How do you grip a protein surface where charged side chains sit right beside greasy ones? Our target, a DUF721 domain-containing protein from Porphyromonas, mixes glutamates, arginines and leucines across its helices and loops. An antibody has to cover the nonpolar patches without stranding polar groups away from water.

Here is the target: MEKSEIQKVDQVIRAWLEDEPLMYERLLEVEALEALPQVLGPLYKFLGRSRIHDGVLYLTFNSSVVRSQLSNNKAELLLRLNTAVGAELIRQIVFL

And here is the starting antibody Fv: VH: QVQLVQSGAEVKKPGSSVKVSCKASGYTFRNRMIHWVRQAPGQGLEWMGIISPALGATYYNQRFKGRVTITADESTSTAYMELSSLRSEDTAVYYCARQNVFTNGFGYWGQGTLVTVSS VL: DIVMTQTPLSLSVTPGQPASISCRSSQSLLTSEGISLLHWYLQKPGQSPQLLIYKASNRLSGVPDRFSGSGSGTDFTLKISRVEAEDVGVYYCMQSFELPTTFGQGTKLEIK

This is the structural model for those sequences.
Amino acid sequence: MEKSEIQKVDQVIRAWLEDEPLMYERLLEVEALEALPQVLGPLYKFLGRSRIHDGVLYLTFNSSVVRSQLSNNKAELLLRLNTAVGAELIRQIVFL
Amino acid sequence: QVQLVQSGAEVKKPGSSVKVSCKASGYTFRNRMIHWVRQAPGQGLEWMGIISPALGATYYNQRFKGRVTITADESTSTAYMELSSLRSEDTAVYYCARQNVFTNGFGYWGQGTLVTVSS
Amino acid sequence: DIVMTQTPLSLSVTPGQPASISCRSSQSLLTSEGISLLHWYLQKPGQSPQLLIYKASNRLSGVPDRFSGSGSGTDFTLKISRVEAEDVGVYYCMQSFELPTTFGQGTKLEIK
């Protein structure tokens, strides 16, 4: 099988997976966490712990002011994170 | 095979509203964001907004000053874009587009809906 | 808002010759993972836009290898090594780094 034919097979598999995101949910969780610096911008420096479990993003912050600001804008934060990933991965954000 | 099929062309008077539909098929509708993009005759692409169909969350281009409303109906796998207080400058082709996971770009586009606002 | 600036806005090319289109962003599109969230689209006459290049340099499946993307951060280039008649249309760059998503002005490619 020529190299170009192998690349075509790989892209067909990727196209199929593109439409079935649950097959690679763990990869998307890593990408979402890695997008936090981008999405939070200057506020990233106040971030403590972050993790995703069962579609829920758990965040801690070193500043109650920052936590309050982000808590008031959960819907936009969630949309920006899912947009960065390109999928409806995160369904809820919880501030601990 | 992912498809986005939009409603037909419309002719509107200034001051009225238009609601364009975008019916999705070939994938699980709630799993992907839908964007709306317009293009005035002879002009470039202008992003209008995004919806998360699963959450109903939206974000709009501030240029439209609250004249745009984007909604989604999971039961019919259809997204809607409504533009109110129409002006002649709103004459454009309106596209819906789906954001893809691996590419992060807009991999699938509707066929476009021409909205003509005649003075 | 991130401003995307394309140059040139119009390009006339003899078939078989190369073409090059530049896109510059007003701020870095580079993620912490070293990926630039910059995409290229072609809108052929009378058609919807179609994705060509994603994340600066990756060709979408089915896009001919004469198309290549390069650049990082703020400066990006789309190249066509040998322009063909089917390449006619308007090329747009787009950033997906933040909302609002923004497009460049477009570069119209014509055949001489």
């Amino acid at each position: 099988m020529e190299k170009s034919e192998i690349q075509k097979v790989d892209q067909v598999i990727r196209a199929w997976l593109e439409d079935e995101p649950l097959m690679y949910e763990r990869l998307l969780e890593v990408e979402a966490l890695e997008a936090l610096p981008q999405v939070l911008g200057p506020l990233y420096k106040f971030l403590g712990r972050s993790r995703i479990h069962d579609g829920v993003l758990y965040l801690t912050f070193n500043s109650s002011v920052v936590r309050s600001q982000l808590s008031n804008n959960k819907a936009e934060l969630l949309l920006r994170l899912n947009t960065a990933v390109g999928a409806e991965l995160i369904r809820q954000i919880v501030f601990l | 095979q992912v498809q986005l099929v939009q409603s037909g062309a419309e002719v509107k008077k200034p001051g009225s509203s238009v609601k364009v539909s975008c019916k999705a098929s070939g994938y699980t509708f709630r799993n992907r964001m839908i964007h709306w993009v317009r293009q005035a005759p002879g002009q470039g692409l202008e992003w209008m907004g995004i919806i998360s169909p699963a959450l109903g969350a939206t974000y709009y281009n501030q240029r439209f000053k609250g004249r745009v409303t984007i909604t989604a109906d999971e039961s019919t796998s259809t997204a809607y874009m409504e533009l109110s207080s129409l002006r002649s400058e709103d004459t454009a082709v309106y596209y819906c587009a789906r954001q893809n996971v691996f590419t992060n770009g807009f991999g699938y586009w509707g066929q476009g809906t021409l909205v003509t606002v005649s003075s | 808002d991130i401003v995307m600036t394309q140059t040139p806005l119009s390009l006339s090319v003899t078939p078989g010759q190369p073409a090059s289109i530049s896109c510059r962003s007003s701020q870095s599109l580079l993620t912490s993972e070293g990926i630039s969230l910059l995409h290229w689209y072609l809108q052929k006459p009378g058609q919807s836009p179609q994705l060509l290049i994603y994340k600066a340099s990756n060709r979408l499946s089915g896009v001919p290898d004469r198309f290549s993307g390069s650049g990082s951060g703020t400066d990006f280039t789309l190249k066509i090594s040998r322009v063909e008649a089917e390449d006619v249309g308007v090329y747009y760059c787009m950033q997906s780094f933040e909302l609002p998503t923004t497009f460049g002005q477009g570069t119209k490619l014509e055949i001489k």

The structures and binding changes we'll discuss are all computed predictions, not measurements. Numbering runs sequentially along each chain, and residues not marked heavy-chain or light-chain belong to the target. Each step mutates the best design so far, which we call the reference.

## Step 1: Heavy-chain V101Y

Let's talk about heavy-chain V101Y. This CDR-H3 valine rests against L28 and A87, and its backbone hydrogen-bonds to E18. The mutation is predicted to hurt binding, so valine stays. No reliable pose emerges, and we can only suspect that the ring is too bulky.

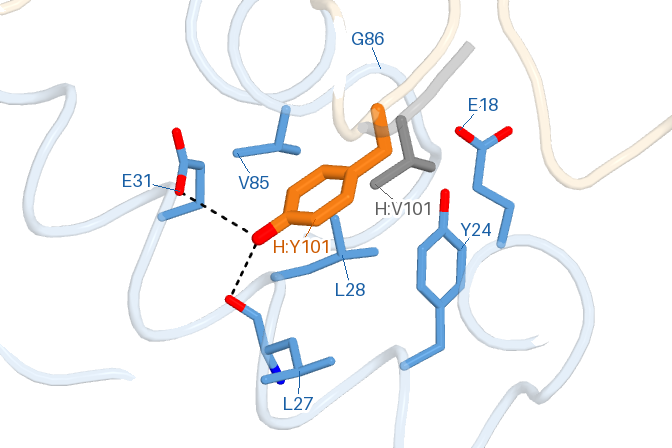
Heavy-chain V101Y near E18, Y24 and L28, with the old side chain gray, the new one orange and target residues blue. Dashes in these pictures mark polar contacts in a single prediction; the text counts only contacts that most of the models share.

## Step 2: Heavy-chain N100E

The neighboring asparagine lies against E18. The heavy-chain N100E variant is predicted to perform on par with the reference, and is not kept. Glutamate only grazes G86. Several polar links to E18 vanish while heavy-chain R32 gains a hydrogen bond to Y24, perhaps an even trade.

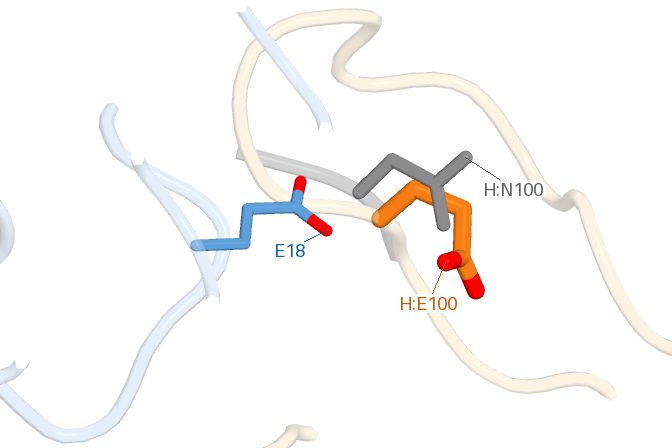
Heavy-chain N100E with the target's E18.

## Step 3: Heavy-chain F102I

This phenylalanine touches L17, E18 and Y24. For heavy-chain F102I, predicted affinity shows no real departure from the reference, so phenylalanine stays. Isoleucine meets R14 and E18 and preserves a backbone hydrogen bond to E18, apparently an adequate substitute.

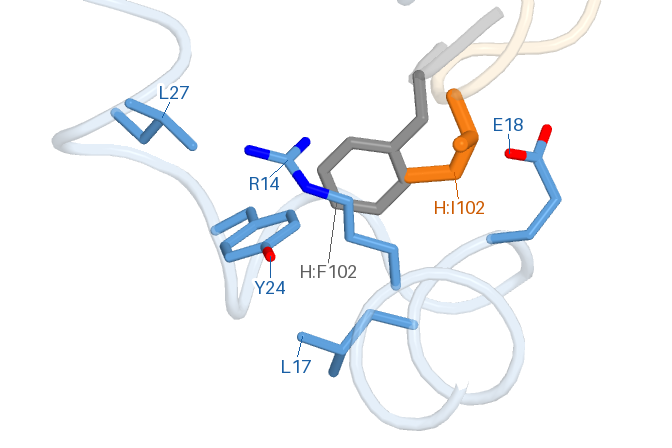
Heavy-chain F102I among R14, L17, E18 and Y24.

## Step 4: Heavy-chain N31D

In CDR-H1, this asparagine bonds to E88, backbone to backbone. In silico, heavy-chain N31D should not alter affinity, and the reference stands. Aspartate keeps that bond, and the heavy-chain A54 backbone adds another to E88. A main-chain contact plausibly cares little about this swap.

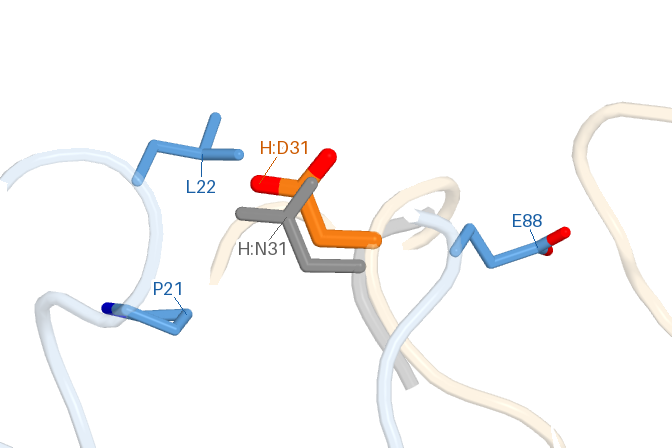
Heavy-chain N31D near P21, L22 and E88.

## Step 5: Heavy-chain V101P/light-chain E33V

Let's talk about heavy-chain V101P/light-chain E33V. The valine contacts E18, L28 and A87, while the CDR-L1 glutamate sits against the like-charged E34. The pair is predicted to help binding and becomes the reference.

Proline leans on E18, which loses its salt bridges to heavy-chain R32 and R98. The new light-chain valine touches E34 without bringing a charge. Relief of repulsion is a likely explanation, though this step cannot separate the two mutations.

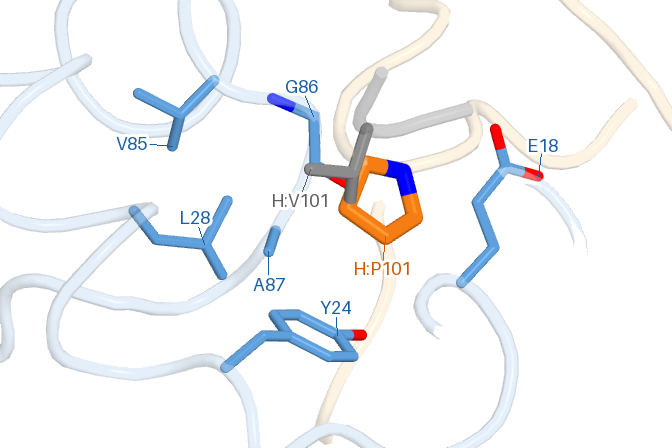
Heavy-chain V101P beside E18, Y24, L28 and A87.

## Step 6: Light-chain Y54H/L99T

The framework tyrosine just brushes R14, and the CDR-L3 leucine rests on R80. Against the target, the light-chain Y54H/L99T variant is predicted to perform far worse than the reference, and is dropped. There is no dependable pose to inspect. Threonine may cover the arginine's nonpolar stem poorly, but either mutation could be responsible.

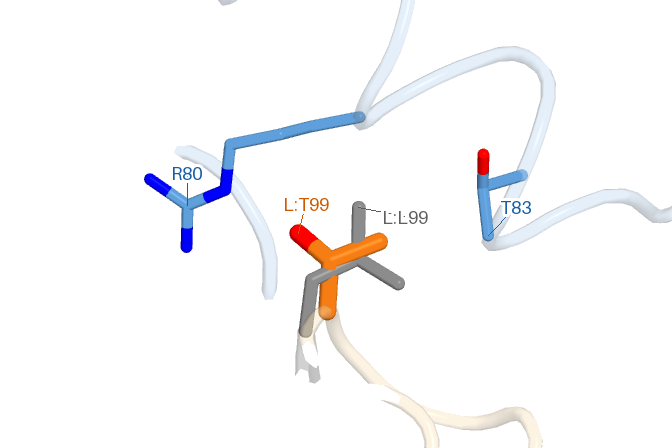
Light-chain L99T with R80 and T83.

## Step 7: Heavy-chain R98S

This arginine now makes only a glancing contact with D19. For heavy-chain R98S, the affinity forecast is a decline, so arginine stays. Serine finds no stable partner, and heavy-chain M33 loses contact with G86. The arginine may help through loop shape or longer-range attraction.

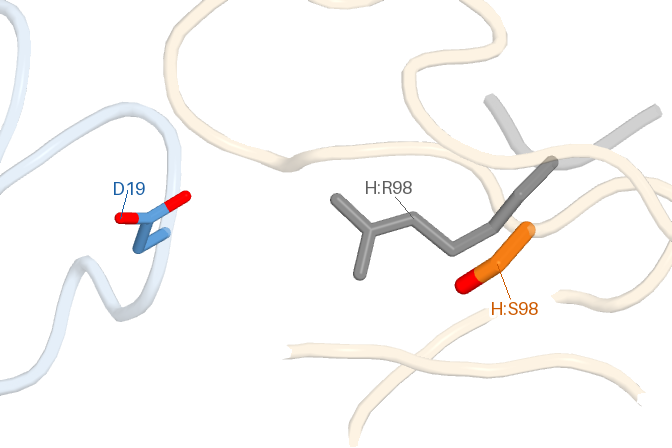
Heavy-chain R98S near D19.

## Step 8: Heavy-chain N100E

In the current reference, this asparagine touches E18 and hydrogen-bonds to it. In silico, heavy-chain N100E should raise affinity, and we carry it forward.

Glutamate merely skims V85 and G86, but heavy-chain F102 trades contact with L17 for E31, suggesting that the loop settles differently. Notice that the same mutation is neutral in step 2. Its value appears to depend on the background that step 5 supplies.

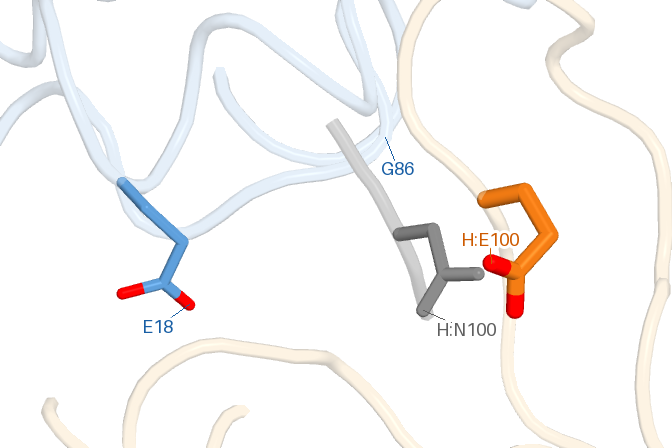
Heavy-chain N100E with E18 and G86.

## Step 9: Heavy-chain A54G

Let's talk about heavy-chain A54G, in CDR-H2. Alanine presses against E88 and bonds to it through the backbone. The mutation is predicted to help binding and joins the reference.

Glycine keeps the bond, and heavy-chain L55 now touches E88 and adds its own backbone bond. Removing the methyl group may let the loop wrap more closely around the glutamate. Elsewhere, heavy-chain T103 reaches R14, while heavy-chain M33 and I50 give up some packing.

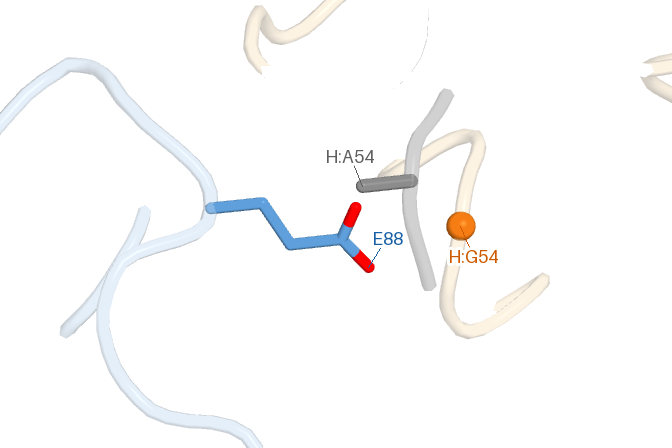
Heavy-chain A54G beside E88.

## Step 10: Heavy-chain G54E/light-chain S32H

That glycine bonds to E88, while the light-chain serine touches P37 and bonds to the E34 backbone. The heavy-chain G54E/light-chain S32H variant is predicted to perform worse than the reference, and is set aside.

Histidine preserves the serine's contacts and also leans on E34. The new glutamate keeps the backbone bond but lies against E88, from which heavy-chain L55 disengages. Crowding and like charges are plausible causes, although histidine may contribute.

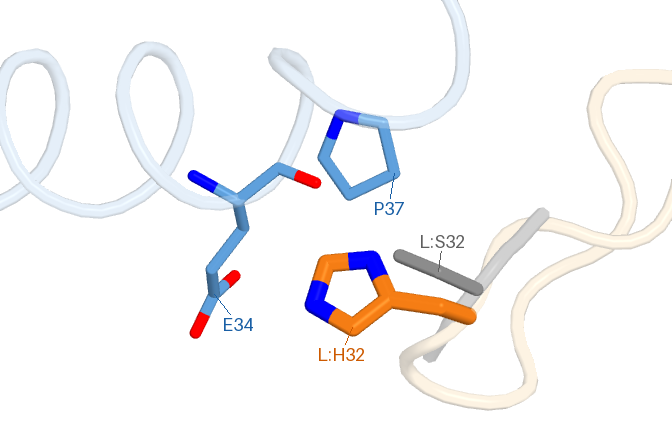
Light-chain S32H with E34 and P37.

## Step 11: Heavy-chain P101V

The proline now rests on Y24. For heavy-chain P101V, computed affinity is about level with the reference, so proline stays. Valine reaches Y24, L28 and G86, while heavy-chain N31 loses its bond to E88. Either compact residue seems acceptable, which hints that light-chain E33V drives the gain in step 5, though the background has since changed.

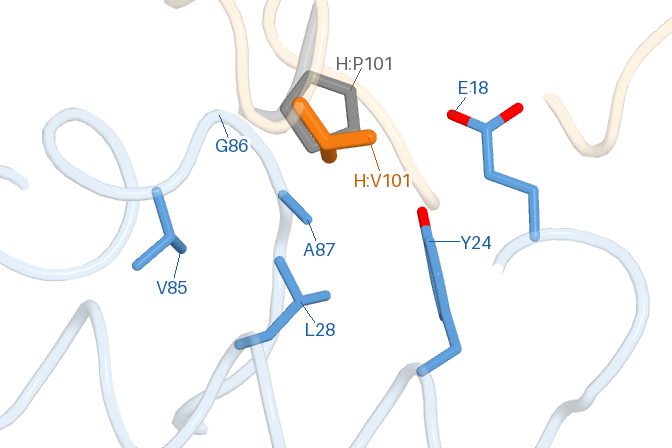
Heavy-chain P101V among Y24, L28 and G86.

## Step 12: Light-chain Y54R

This tyrosine now hydrogen-bonds to D10. In silico, light-chain Y54R should lower affinity sharply, and the reference stands. Arginine makes no lasting target contact, heavy-chain T103 leaves R14, and heavy-chain N104 loses its bond to the A84 backbone. You might expect a salt bridge to D10, but R14 is also nearby and may repel the added positive charge.

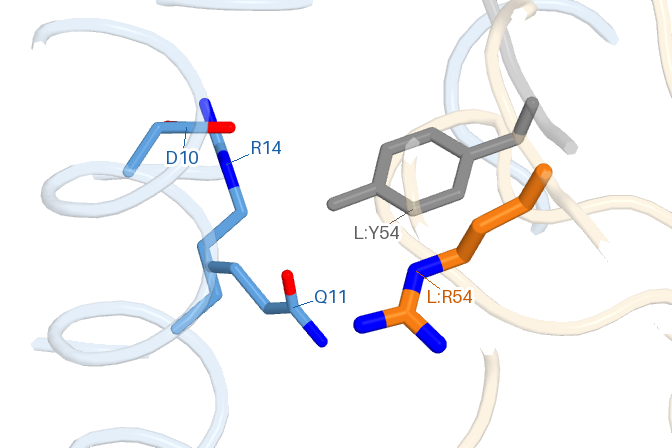
Light-chain Y54R near D10, Q11 and R14.

## Step 13: Heavy-chain R32V

Let's talk about heavy-chain R32V, which replaces an arginine hydrogen-bonded to Y24. It is predicted to hurt binding and is not kept. Valine scarcely reaches G86, heavy-chain L55 slips off L78 and R91, and light-chain Y54 releases D10. The position seems to need the arginine's reach and polar tip.

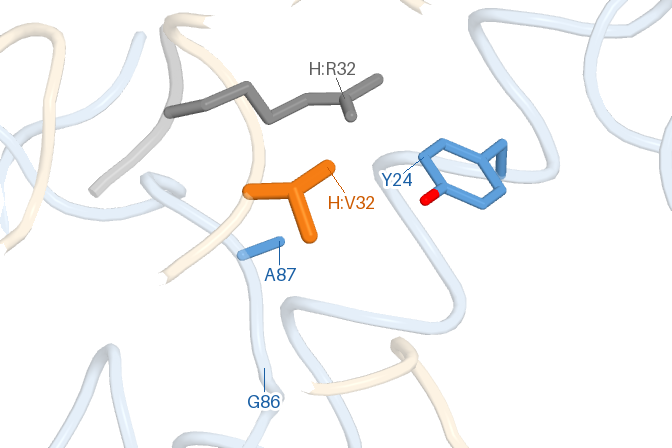
Heavy-chain R32V with Y24, G86 and A87.

## Step 14: Heavy-chain F102W/light-chain N58S

The phenylalanine nestles among R14, Y24, L27, L28 and E31, while the CDR-L2 asparagine hardly meets Q7. Against the target, heavy-chain F102W/light-chain N58S is predicted to match the reference, and neither mutation is retained. Tryptophan bonds to D10 and lies along D10, I13 and R14, and serine remains marginal. One set of ring contacts may simply replace another.

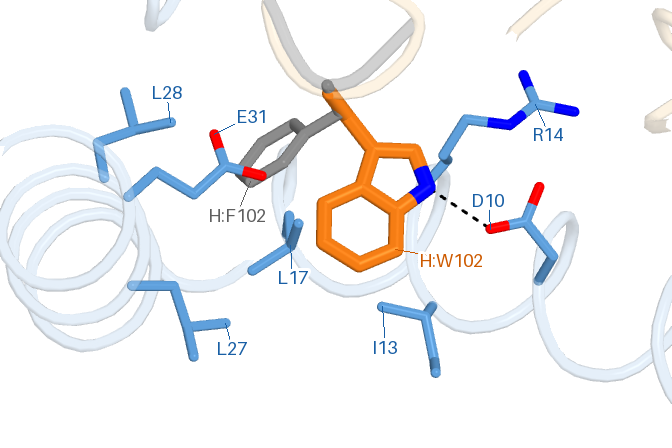
Heavy-chain F102W among D10, I13, R14, L27 and L28.

## Step 15: Heavy-chain G54S/P101H

Here glycine bonds to E88 and proline touches Y24. For heavy-chain G54S/P101H, the affinity forecast is a steep decline, so both originals stay.

Serine adds a hydrogen bond to E88, and histidine bonds to Y24 and touches L28. Yet heavy-chain L55 again loses its hold on E88. The new bonds may not repay the cost of fitting larger, polar groups here, though we cannot apportion the loss.

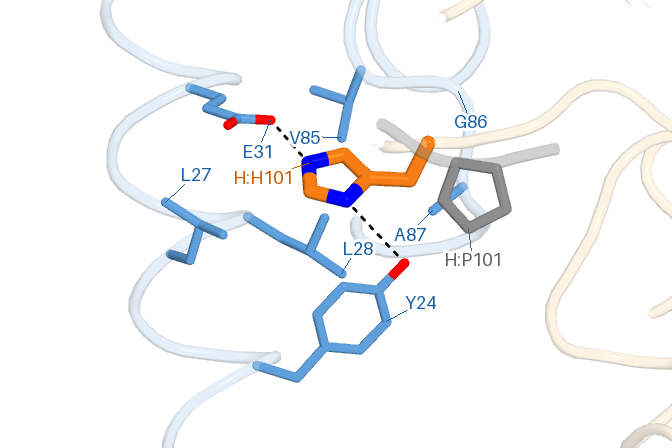
Heavy-chain P101H near Y24, L27 and L28.

## Step 16: Heavy-chain R30L/light-chain K55I

The arginine lightly touches E88, and the lysine lightly touches E31. In silico, heavy-chain R30L/light-chain K55I should lower affinity greatly, and the reference is unchanged. No trustworthy pose results. Each mutation removes a positive charge near a target glutamate, so lost attraction is a reasonable guess.

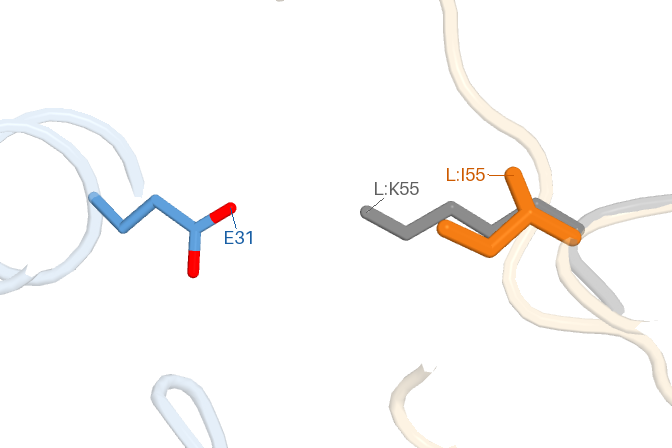
Light-chain K55I near E31, with the variant laid onto the earlier design's pose.

## Step 17: Heavy-chain A57L/light-chain Y54S

Let's talk about heavy-chain A57L/light-chain Y54S. The alanine touches L79, and the tyrosine bonds to D10. The pair is predicted to help binding and becomes the reference.

Leucine spreads across A75, L78 and L79, serine has no persistent target contact, and light-chain F97 gains a backbone bond to Q38. Better hydrophobic coverage is the likely benefit, though neither mutation is tested alone. The D10 bond appears dispensable here, so its loss alone probably doesn't explain step 12.

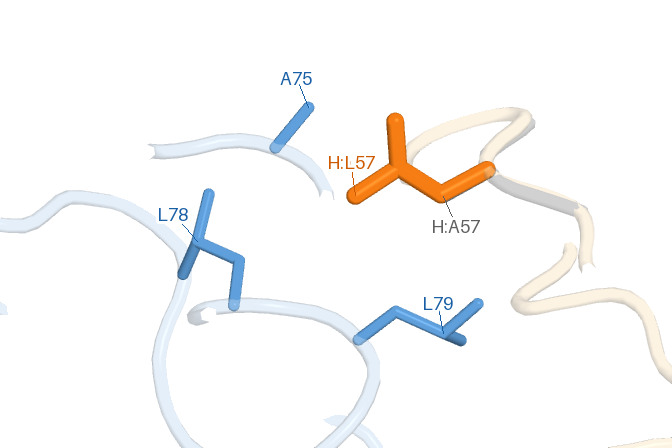
Heavy-chain A57L with A75, L78 and L79.

## What this target asks of a binder

The best design carries heavy-chain A54G/A57L/N100E/V101P and light-chain E33V/Y54S. It is predicted to bind far better than the start, with a confidently modelled interface.

Here is its sequence: VH: QVQLVQSGAEVKKPGSSVKVSCKASGYTFRNRMIHWVRQAPGQGLEWMGIISPGLGLTYYNQRFKGRVTITADESTSTAYMELSSLRSEDTAVYYCARQEPFTNGFGYWGQGTLVTVSS VL: DIVMTQTPLSLSVTPGQPASISCRSSQSLLTSVGISLLHWYLQKPGQSPQLLISKASNRLSGVPDRFSGSGSGTDFTLKISRVEAEDVGVYYCMQSFELPTTFGQGTKLEIK

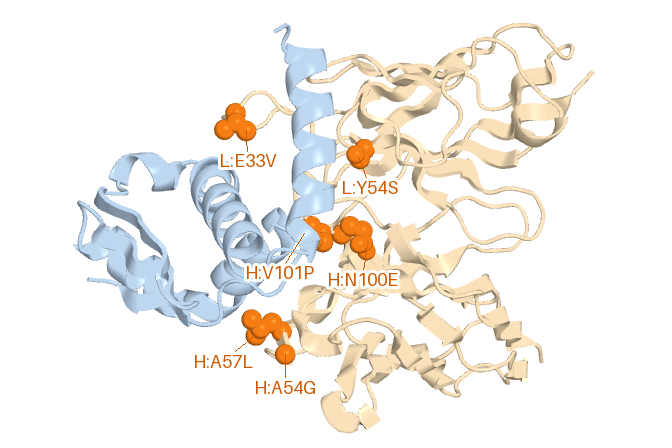
The whole final complex, with the target pale blue, the binder pale orange and side chains that differ from the start as orange spheres.

The predictions favor a close polar grip on E88: a salt bridge from heavy-chain R30, a hydrogen bond from heavy-chain S52, and backbone bonds from heavy-chain N31, G54 and L55. On the helices they favor nonpolar cover, with heavy-chain L57 over L78 and L79, a compact proline or valine at heavy-chain 101, a sizeable hydrophobic residue at heavy-chain 102, and light-chain L99 against R80.

They also favor arginine at heavy-chain 32 for reaching Y24, arginine at heavy-chain 98, and, in this background, glutamate at heavy-chain 100. Heavy-chain Q99 and N104 supply polar side chains for the target's backbone at T83 and A84.

They disfavor tyrosine at heavy-chain 101 and arginine at light-chain 54. With less certainty, because those mutations come in pairs, they also argue against an acidic residue facing E34, larger side chains at heavy-chain 54, and stripping positive charges from beside E31 and E88.